The target is an EF-hand domain-containing protein from the fungus Trametes, possibly just one domain of it. The binder is a nanobody, a single antibody domain that reaches its target mostly through three loops, CDR1, CDR2 and CDR3.

Target sequence: MSFYLKHRNFKVMASIFKISTGDRHSIRWEDFVHTMSALGFRYSTNKGSQRTFKPRRSELKPNFRCHEERQLDAYRQDVIAPKLTAHFGWTASSFKLKQ

Starting nanobody sequence: QVQLQESGGGLVQPGGSLRLSCIASGRISDIILIGWFRQVPGKERTFVSGIDLRDGSTYYVNSVKGRFTISRDRAKNTVYLQMNSLKPEDTAVYYCAALDSETSDFYWGQGTQVTVSS

Modelled complex:
């Protein structure tokens, strides 16, 4: 149910799901990809700027697709969060900082 | 090719209630979530609530938990948002949104205005 993430990856998910106190921060695309890899996803390219995150364990979870952005600003994160929730059941409570 | 039609918006005093409806039609087979976003002038749309069509799980943004309830009438292909204890900050255009699992894109309704003011 919960993922225990190292600080680098936790910061990404904490921003997307508003886990941390204070202001949200912009996320570099590379950091988002790194975090998704740590969560068990393979990253691949498609046509144009479309990108696909495929579960390494094909446990009937659908692929997640989105367009690559240099930075994910607050608005993009607010659109991405419910997509991740719908695809994978993730919420703010799904992520914990690994001690 | 899913089509969404919202209804139920209106003017209400603080503390009041409204119930929004979203009727889904067309191709629903790839839709995994139907939910609600809201938008105030000059700002982007933000997620409010959603219901997973596969297992019935419900999701809420923290600012509406305990006040809003999302539900589904499977027979009518309709999703409802019961909004209780309304506050002025809930004032917005509310959009029904359907998430396509294949594209990971939202389809949007036309929106319904909710205004909370004394």
């Amino acid at each position: 149910m919960s993922f225990y993430l190292k600080h680098r990856n936790f910061k990404v998910m904490a921003s997307i799901f508003k886990i941390s106190t204070g202001d949200r921060h912009s996320i570099r695309w590379e950091d988002f990809v790194h975090t998704m890899s740590a969560l068990g996803f393979r990253y691949s390219t498609n046509k144009g700027s479309q990108r696909t995150f495929k579960p390494r364990r094909s446990e009937l979870k659908p692929n997640f697709r989105c367009h690559e952005e240099r930075q994910l600003d607050a608005y993009r994160q607010d659109v991405i969060a419910p997509k991740l929730t719908a695809h994978f059941g993730w919420t703010a409570s799904s992520f914990k900082l690994k001690q | 090719q899913v089509q969404l039609q919202e209804s139920g918006g209106g003017l209400v005093q603080p503390g009041g209630s409204l119930r929004l409806s979203c009727i889904a039609s067309g191709r629903i087979s790839d839709i995994i979530l139907i939910g609600w976003f809201r938008q105030v002038p000059g700002k982007e749309r933000t997620f409010v609530s959603g219901i997973d069509l596969r297992d019935g799980s419900t999701y809420y943004v923290n600012s509406v938990k305990g006040r809003f309830t999302i539900s589904r009438d499977r027979a009518k292909n309709t999703v409802y948002l019961q909004m209780n204890s309304l506050k002025p900050e809930d004032t917005a255009v509310y959009y029904c949104a359907a998430l396509d699992s294949e594209t990971s894109d939202f389809y949007w309704g036309q929106g319904t205005q909710v205004t909370v003011s004394s």

Residues are numbered sequentially along each chain as shown, not by an antibody scheme. The structures and the binding outcomes below all came from a structure prediction model; none was measured in a laboratory.

In the starting model, the nanobody sat against two parts of the target: a short strand containing F64 and R65, and a helical stretch running from Y75 to H87. From CDR1, the binder's I32 lay against A86 and H87, and its L33 against A86. From CDR2, the side chain of R54 hydrogen-bonded to the backbone of A86, and Y59 packed on T85. CDR3 did the most. L99 rested on K83 and H87, F106 covered P82 and K83, and the backbone of E102 hydrogen-bonded to R65. S104 packed on F64 and R65, and its side chain hydrogen-bonded to H87 and to the backbone of R65, while its own backbone hydrogen-bonded to K83. Two framework residues helped at the edge: E44 against Y75, and F47 against P82.

Each round made one or more changes to the running best, which was replaced only when a variant was predicted to do better.

## Round 1: I32->L/L33->K

Both changes fell in CDR1. The binder's I32 packed on the target's A86 and H87, and its neighbor L33 packed on A86. The first swap kept a greasy side chain of the same size; the second put a long, positively charged one in place of leucine.

The pair was far less likely to bind, by the model, and the starting design remained the running best. The model no longer placed the nanobody on the target with any confidence, so there were no new contacts to read. Lysine's charge probably sat poorly against the small, nonpolar A86, though the two changes were not separated.

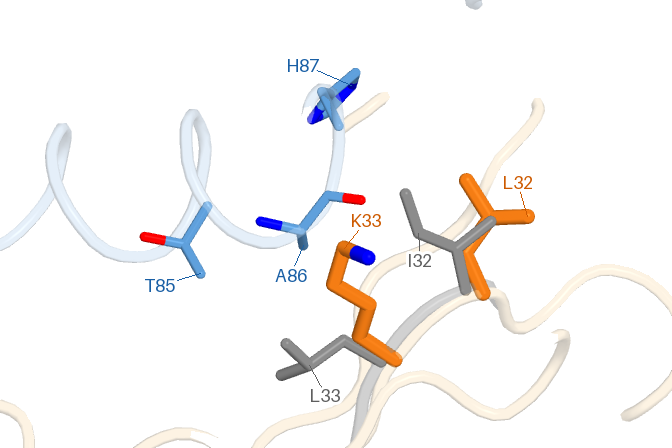
I32->L/L33->K laid onto the earlier pose near the target's T85, A86 and H87, with old side chains in gray, new ones in orange and target residues in blue. Only one of the repeated predictions is pictured each time, with dashes for its possible hydrogen bonds; some don't hold up in repeat predictions, and the text doesn't count them.

## Round 2: L33->R/R54->H/E102->K

This round touched all three loops. L33 packed on the target's A86, R54 used its side chain to hydrogen-bond to the backbone of A86, and E102 hydrogen-bonded to R65 through its own backbone.

Predicted affinity decreased sharply, and the running best stayed as it was. Again the model offered no dependable placement. One plausible contributor is charge: E102->K put a positive side chain near the target's positive R65. With three changes at once, the blame cannot be assigned.

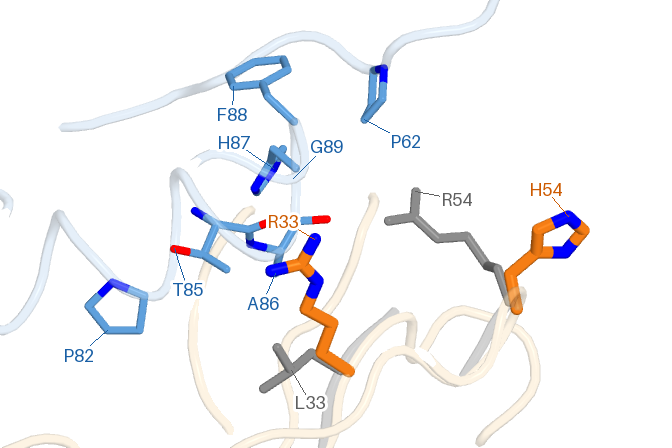
L33->R and R54->H laid onto the earlier pose, near the target's P82, T85, A86 and H87.

## Round 3: L33->M/R54->Y/F106->E

L33 and R54 both met the target at A86, one by packing and the other by a hydrogen bond to its backbone. F106, in CDR3, lay across P82 and K83. The new residues were a flexible greasy chain, an aromatic ring and an acid.

The modelled interaction became much weaker, and the variant was set aside without a reliable pose. Glutamate might have been expected to attract K83, but it gives up the nonpolar surface that phenylalanine offered P82. That loss may have mattered, although the other two changes could also have contributed.

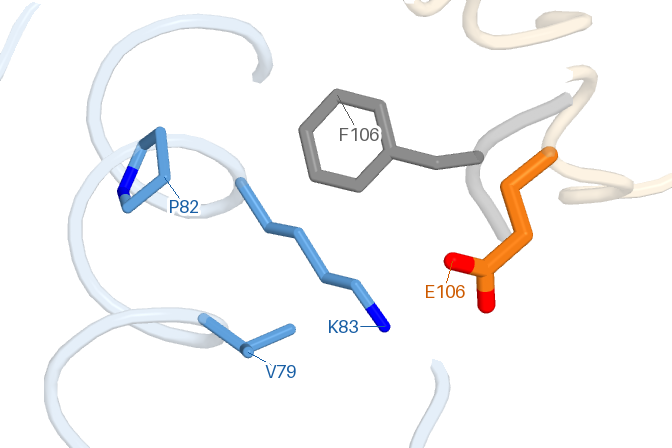
F106->E laid onto the earlier pose, beside the target's V79, P82 and K83.

## Round 4: D30->S/L33->W/S104->A

D30 had no steady contact with the target, and L33 packed on A86. S104 was the busiest residue in the interface, packing on F64 and R65 and hydrogen-bonding to R65, K83 and H87. Alanine is close to serine in size but has no hydroxyl.

The modelled interface deteriorated badly, and the running best was unchanged. No trustworthy arrangement emerged. Losing the hydroxyl would remove the side chain's hydrogen bonds to H87 and the R65 backbone, a likely cost, but the bulky tryptophan arrived in the same round.

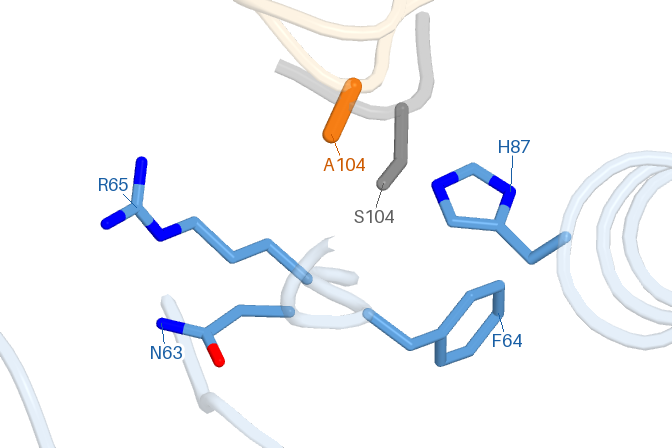
S104->A near the target's N63, F64, R65 and H87.

## Round 5: S104->G/F106->Y

Both changes were in CDR3. S104 held its cluster of contacts with F64, R65, K83 and H87, and F106 packed on P82 and K83. Glycine removed the serine side chain altogether, while tyrosine kept the aromatic ring and added a hydroxyl.

The variant was expected to have greatly reduced affinity, so neither change was carried forward. The model could not settle on a binding arrangement. As with alanine, glycine cannot make the serine side chain's hydrogen bonds, which may explain part of the loss; the share due to tyrosine is unknown.

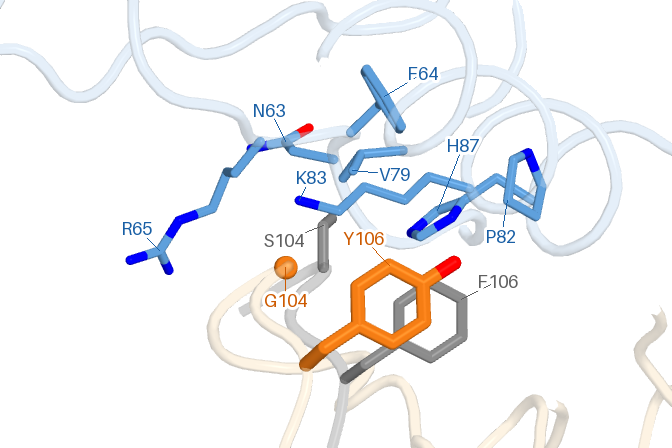
S104->G/F106->Y near the target's F64, R65, P82, K83 and H87.

## Round 6: L33->S/L99->G/S104->R

L33 packed on A86, L99 on K83 and H87, and S104 on F64 and R65 alongside its hydrogen bonds. Two greasy side chains were cut back, and a small polar one became long and positively charged.

By the model, this version was much less likely to bind, and the starting design was still the running best. The nanobody had no well-defined place on the target. Arginine at 104 would bring positive charge toward R65 and K83, a probable source of repulsion, but the lost leucines may have counted as well.

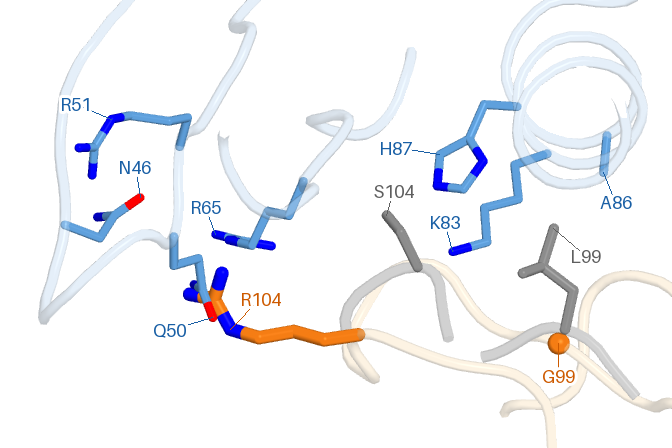
L99->G and S104->R laid onto the earlier pose, near the target's R65, K83, A86 and H87.

## Round 7: Y59->N

This was a single change in CDR2. Y59 packed its ring on the target's T85. Asparagine is smaller, polar and not aromatic.

The modelled interface improved, and N59 joined the running best. Yet N59 only grazed T85, so the direct contact had shrunk. The contacts at this position do not explain the gain.

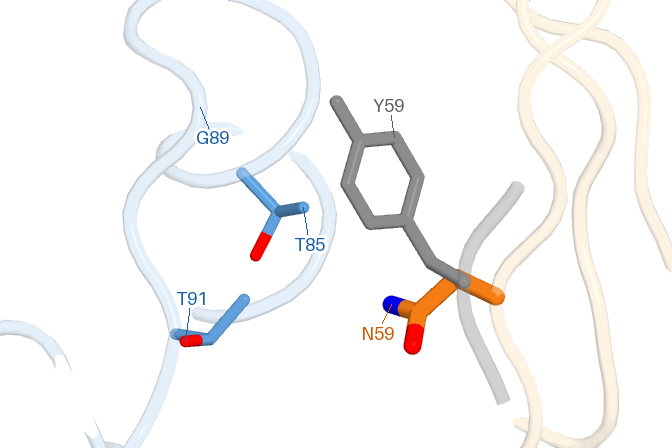
Y59->N near the target's T85, G89 and T91.

## Round 8: R54->Q/N59->R/F106->Y

R54 still hydrogen-bonded to the backbone of A86, and the new N59 made slight contact with T85. F106 now packed on V79 as well as on P82 and K83. The round moved the arginine's charge from position 54 to 59 and added a hydroxyl at 106.

Predicted affinity fell by a wide margin, and N59 stayed in the running best. No pose could be relied on. Glutamine is shorter than arginine and uncharged, so it may not have replaced R54's hold on the target backbone, but this round did not test that change alone.

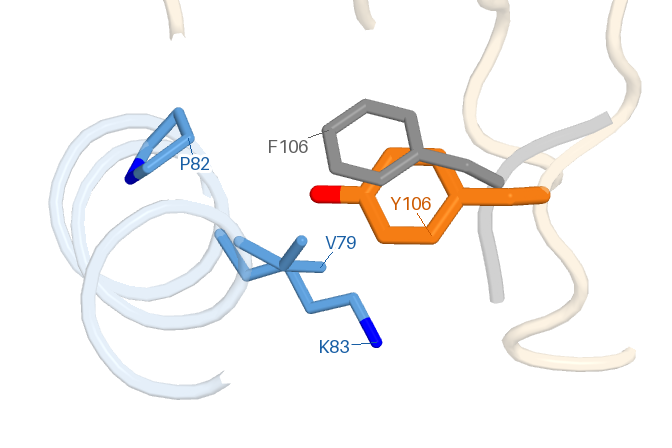
F106->Y laid onto the earlier pose, beside the target's V79, P82 and K83.

## Round 9: D30->N/S101->Q/D105->E

D30 made no steady contact. S101 lightly touched the target's N63 and H87, and D105 lightly touched K83. The CDR3 changes both lengthened a side chain, and D105->E kept its negative charge.

This combination was more likely to bind, by the model, and all three changes were carried forward. Q101 now packed on P62, and its backbone hydrogen-bonded to H87. E105 hydrogen-bonded to H67, while N30 still had no steady contact. The longer CDR3 side chains probably helped by reaching more of the target, though the three changes were never tried separately.

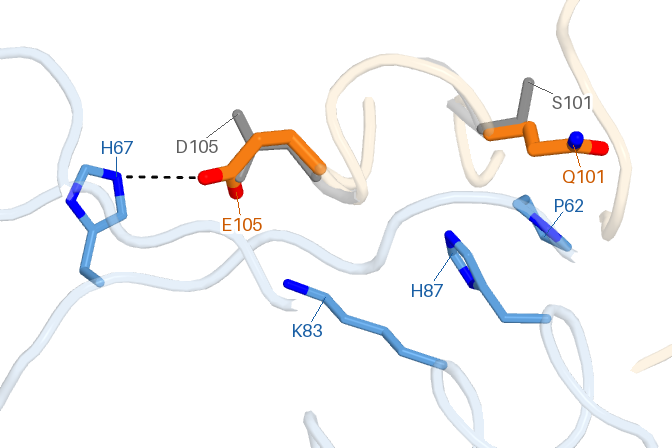
S101->Q/D105->E near the target's P62, H67, K83 and H87.

## Round 10: T103->E/S104->K

T103 brushed the target's Q50 and R65. Next to it, S104 kept its packing on F64 and R65 and its hydrogen bonds to R65, K83 and H87. The round introduced a negative and a positive side chain side by side.

The modelled interaction was much weaker, and the running best held. The predicted placement was not dependable. Lysine at 104, like arginine before it, would put a long positive chain near R65 and K83, a likely problem, with the effect of E103 left open.

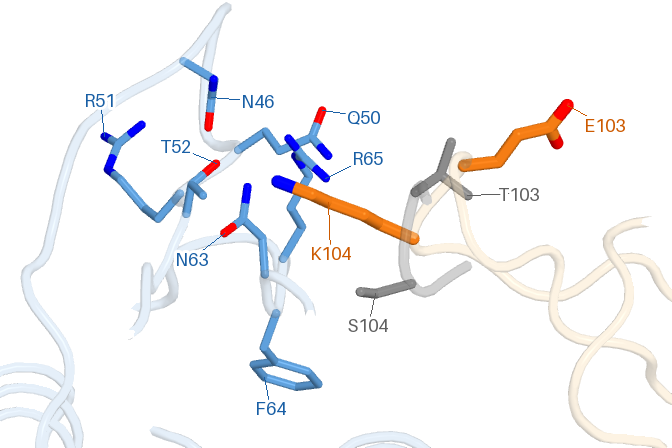
T103->E/S104->K laid onto the earlier pose, near the target's Q50, F64 and R65.

## Round 11: L99->F/T103->P/S104->N

L99 packed on K83 and H87, T103 lightly touched Q50 and R65, and S104 held its usual cluster. Here the substitutes were a larger greasy residue, a rigid one and a larger polar one.

The changes were expected to reduce affinity severely, and none was kept. The model gave no clear view of how the chains would meet. Asparagine can still form hydrogen bonds, so polarity alone may not be enough at 104; its extra bulk is one possible difficulty. Phenylalanine and proline are equally open to suspicion.

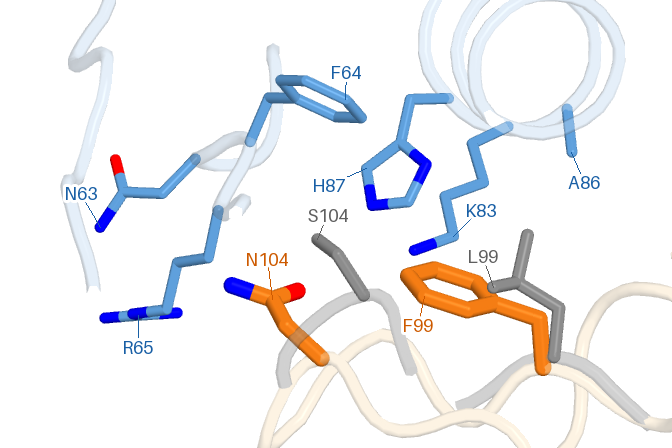
L99->F and S104->N laid onto the earlier pose, near the target's F64, R65, K83 and H87.

## Round 12: L33->F/N59->Y

L33 packed on A86, and N59 barely reached T85. The first change enlarged a greasy side chain in CDR1; the second restored the tyrosine that the starting design had carried in CDR2.

The modelled interface improved again, and both changes entered the running best. F33 still packed on A86, while Y59 now covered T85, G89 and T91, more than it had at the start. Elsewhere, F37 packed on P82, R54 added a hydrogen bond to the backbone of H87, and L99 gained A86 but lost K83. I32's packing on A86 and E105's hydrogen bond to H67 disappeared. The broader aromatic contact probably helped, but the pair was not split.

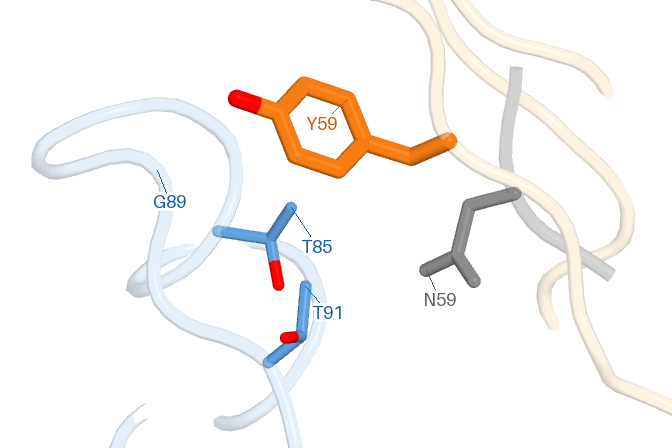
N59->Y near the target's T85, G89 and T91.

## Round 13: Y59->N/S104->K

Y59 now packed on T85, G89 and T91, and S104 kept its packing and hydrogen bonds around F64, R65, K83 and H87. Both substitutions had appeared before, but never together.

Predicted affinity dropped steeply, so Y59 and S104 stayed. No convincing pose was found. The loss fits the earlier concern about positive charge at 104, but removing the tyrosine's wider contact could also have contributed.

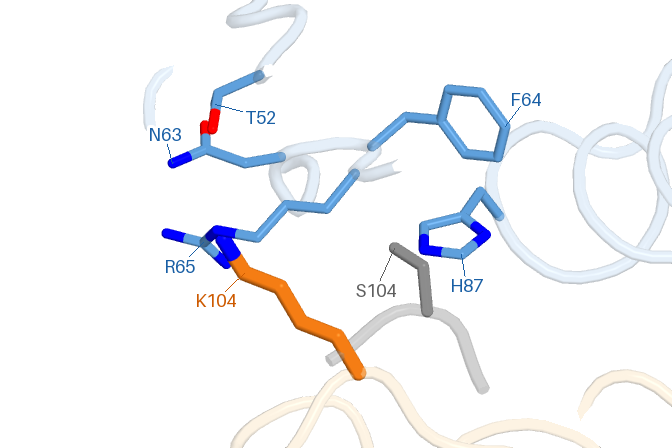
S104->K laid onto the earlier pose, near the target's F64, R65 and H87.

## Round 14: R54->Y/E102->Y/F106->Y

R54 hydrogen-bonded to the backbone of both A86 and H87, E102 used its backbone to bond to R65, and F106 packed on P82 and K83. All three became tyrosine.

The result was far less likely to bind, by the model, and the running best was unchanged. The target and nanobody had no reliable modelled arrangement. Tyrosine lacks arginine's long, charged side chain, so the bonds from position 54 were probably hard to replace. The other two tyrosines may have added to the loss.

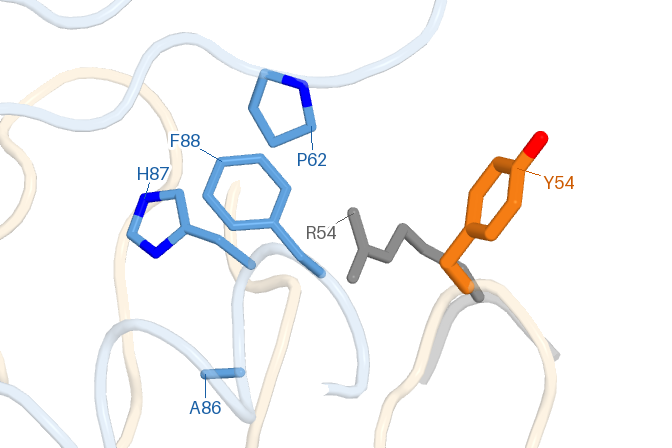
R54->Y laid onto the earlier pose, near the target's A86, H87 and F88.

## Round 15: F33->A

This change stood alone. F33 packed on the target's A86, and alanine cut its ring back to a single methyl group.

The modelled interaction weakened greatly, and F33 was retained. This time there was a pose to examine: A33 hardly met A86, the nanobody had shifted, and Y59 no longer packed on T91. The likely reason is the loss of greasy surface at 33, with an effect that spread to CDR2.

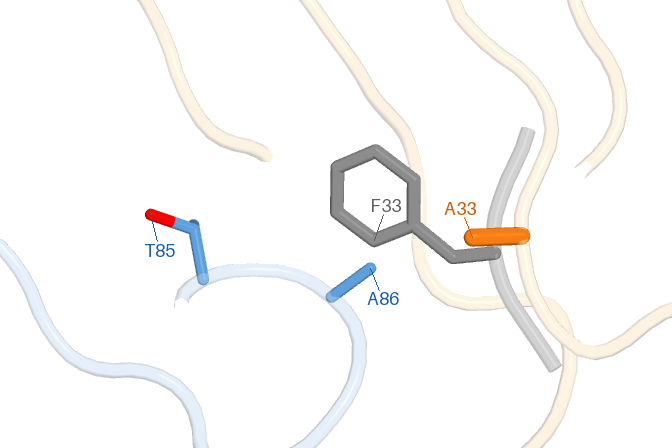
F33->A near the target's T85 and A86.

## Round 16: F33->Y

The same position was changed alone once more. Tyrosine preserved the ring of F33, which packed on A86, but added a polar hydroxyl.

The modelled interface deteriorated markedly, and the change was not kept. Y33 still packed on A86, and L99 regained K83. However, R54 lost its bond to the H87 backbone, Y59 lost G89, and S104 lost its packing on F64. The added polar group may have suited this greasy spot poorly, but the contacts do not show why the drop was so large.

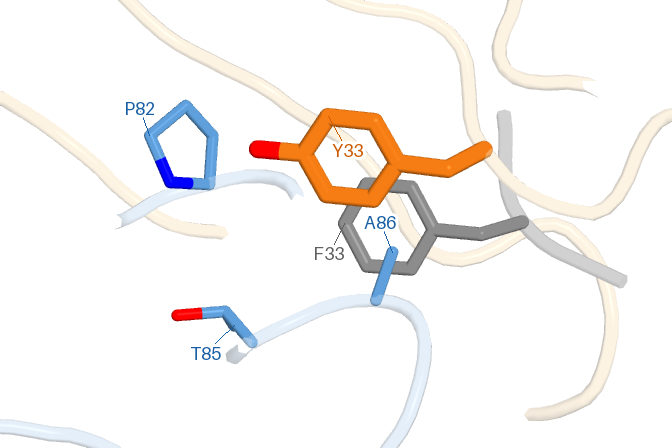
F33->Y near the target's P82, T85 and A86.

## The best design

The overall best was the design reached in round 12. It differs from the start by D30->N, L33->F, S101->Q and D105->E, with Y59 back to its original identity. By the model, it is far more likely to bind than the starting design. In its final pose, E105 forms a salt bridge with the target's K83.

Final nanobody sequence: QVQLQESGGGLVQPGGSLRLSCIASGRISNIIFIGWFRQVPGKERTFVSGIDLRDGSTYYVNSVKGRFTISRDRAKNTVYLQMNSLKPEDTAVYYCAALDQETSEFYWGQGTQVTVSS

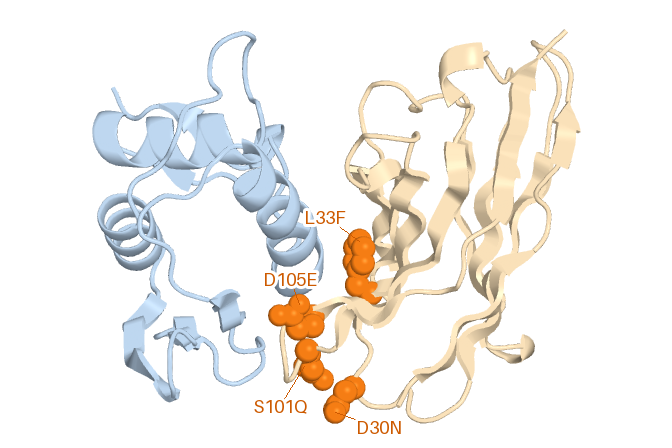
The whole final complex, with the target in pale blue, the binder in pale orange and the side chains that differ from the start as orange spheres.

## What this target wants from a binder

The predictions favor a greasy aromatic side chain at binder position 33, against the target's A86. Phenylalanine is the best supported choice: alanine and tyrosine each did much worse when tested alone. Its advantage over the original leucine is less certain, because it arrived together with Y59.

Position 59 depends on its surroundings. Asparagine was predicted to help in the starting design, yet tyrosine returned alongside F33 and spread over T85, G89 and T91. Keeping F33 and Y59 together is the favored course.

In CDR3, S104 looks like the hub, with a small side chain that both packs and hydrogen-bonds. Alanine, glycine, asparagine, lysine and arginine all appeared in variants that fared far worse, but always with other changes. The cautious reading is to keep serine and avoid long positive chains near R65 and K83. F106 should likewise stay nonpolar and aromatic against P82 and K83, since variants with glutamate or tyrosine there did poorly, again in company.

R54 is worth keeping for its long side chain, which bonds to the backbone of A86 and H87; histidine, glutamine and tyrosine never appeared in a favored variant. L99 and E102 also merit caution, though neither was tested alone. At the rim, Q101 against P62 and a negative E105 near K83 are favored as part of a set, with their separate contributions unknown.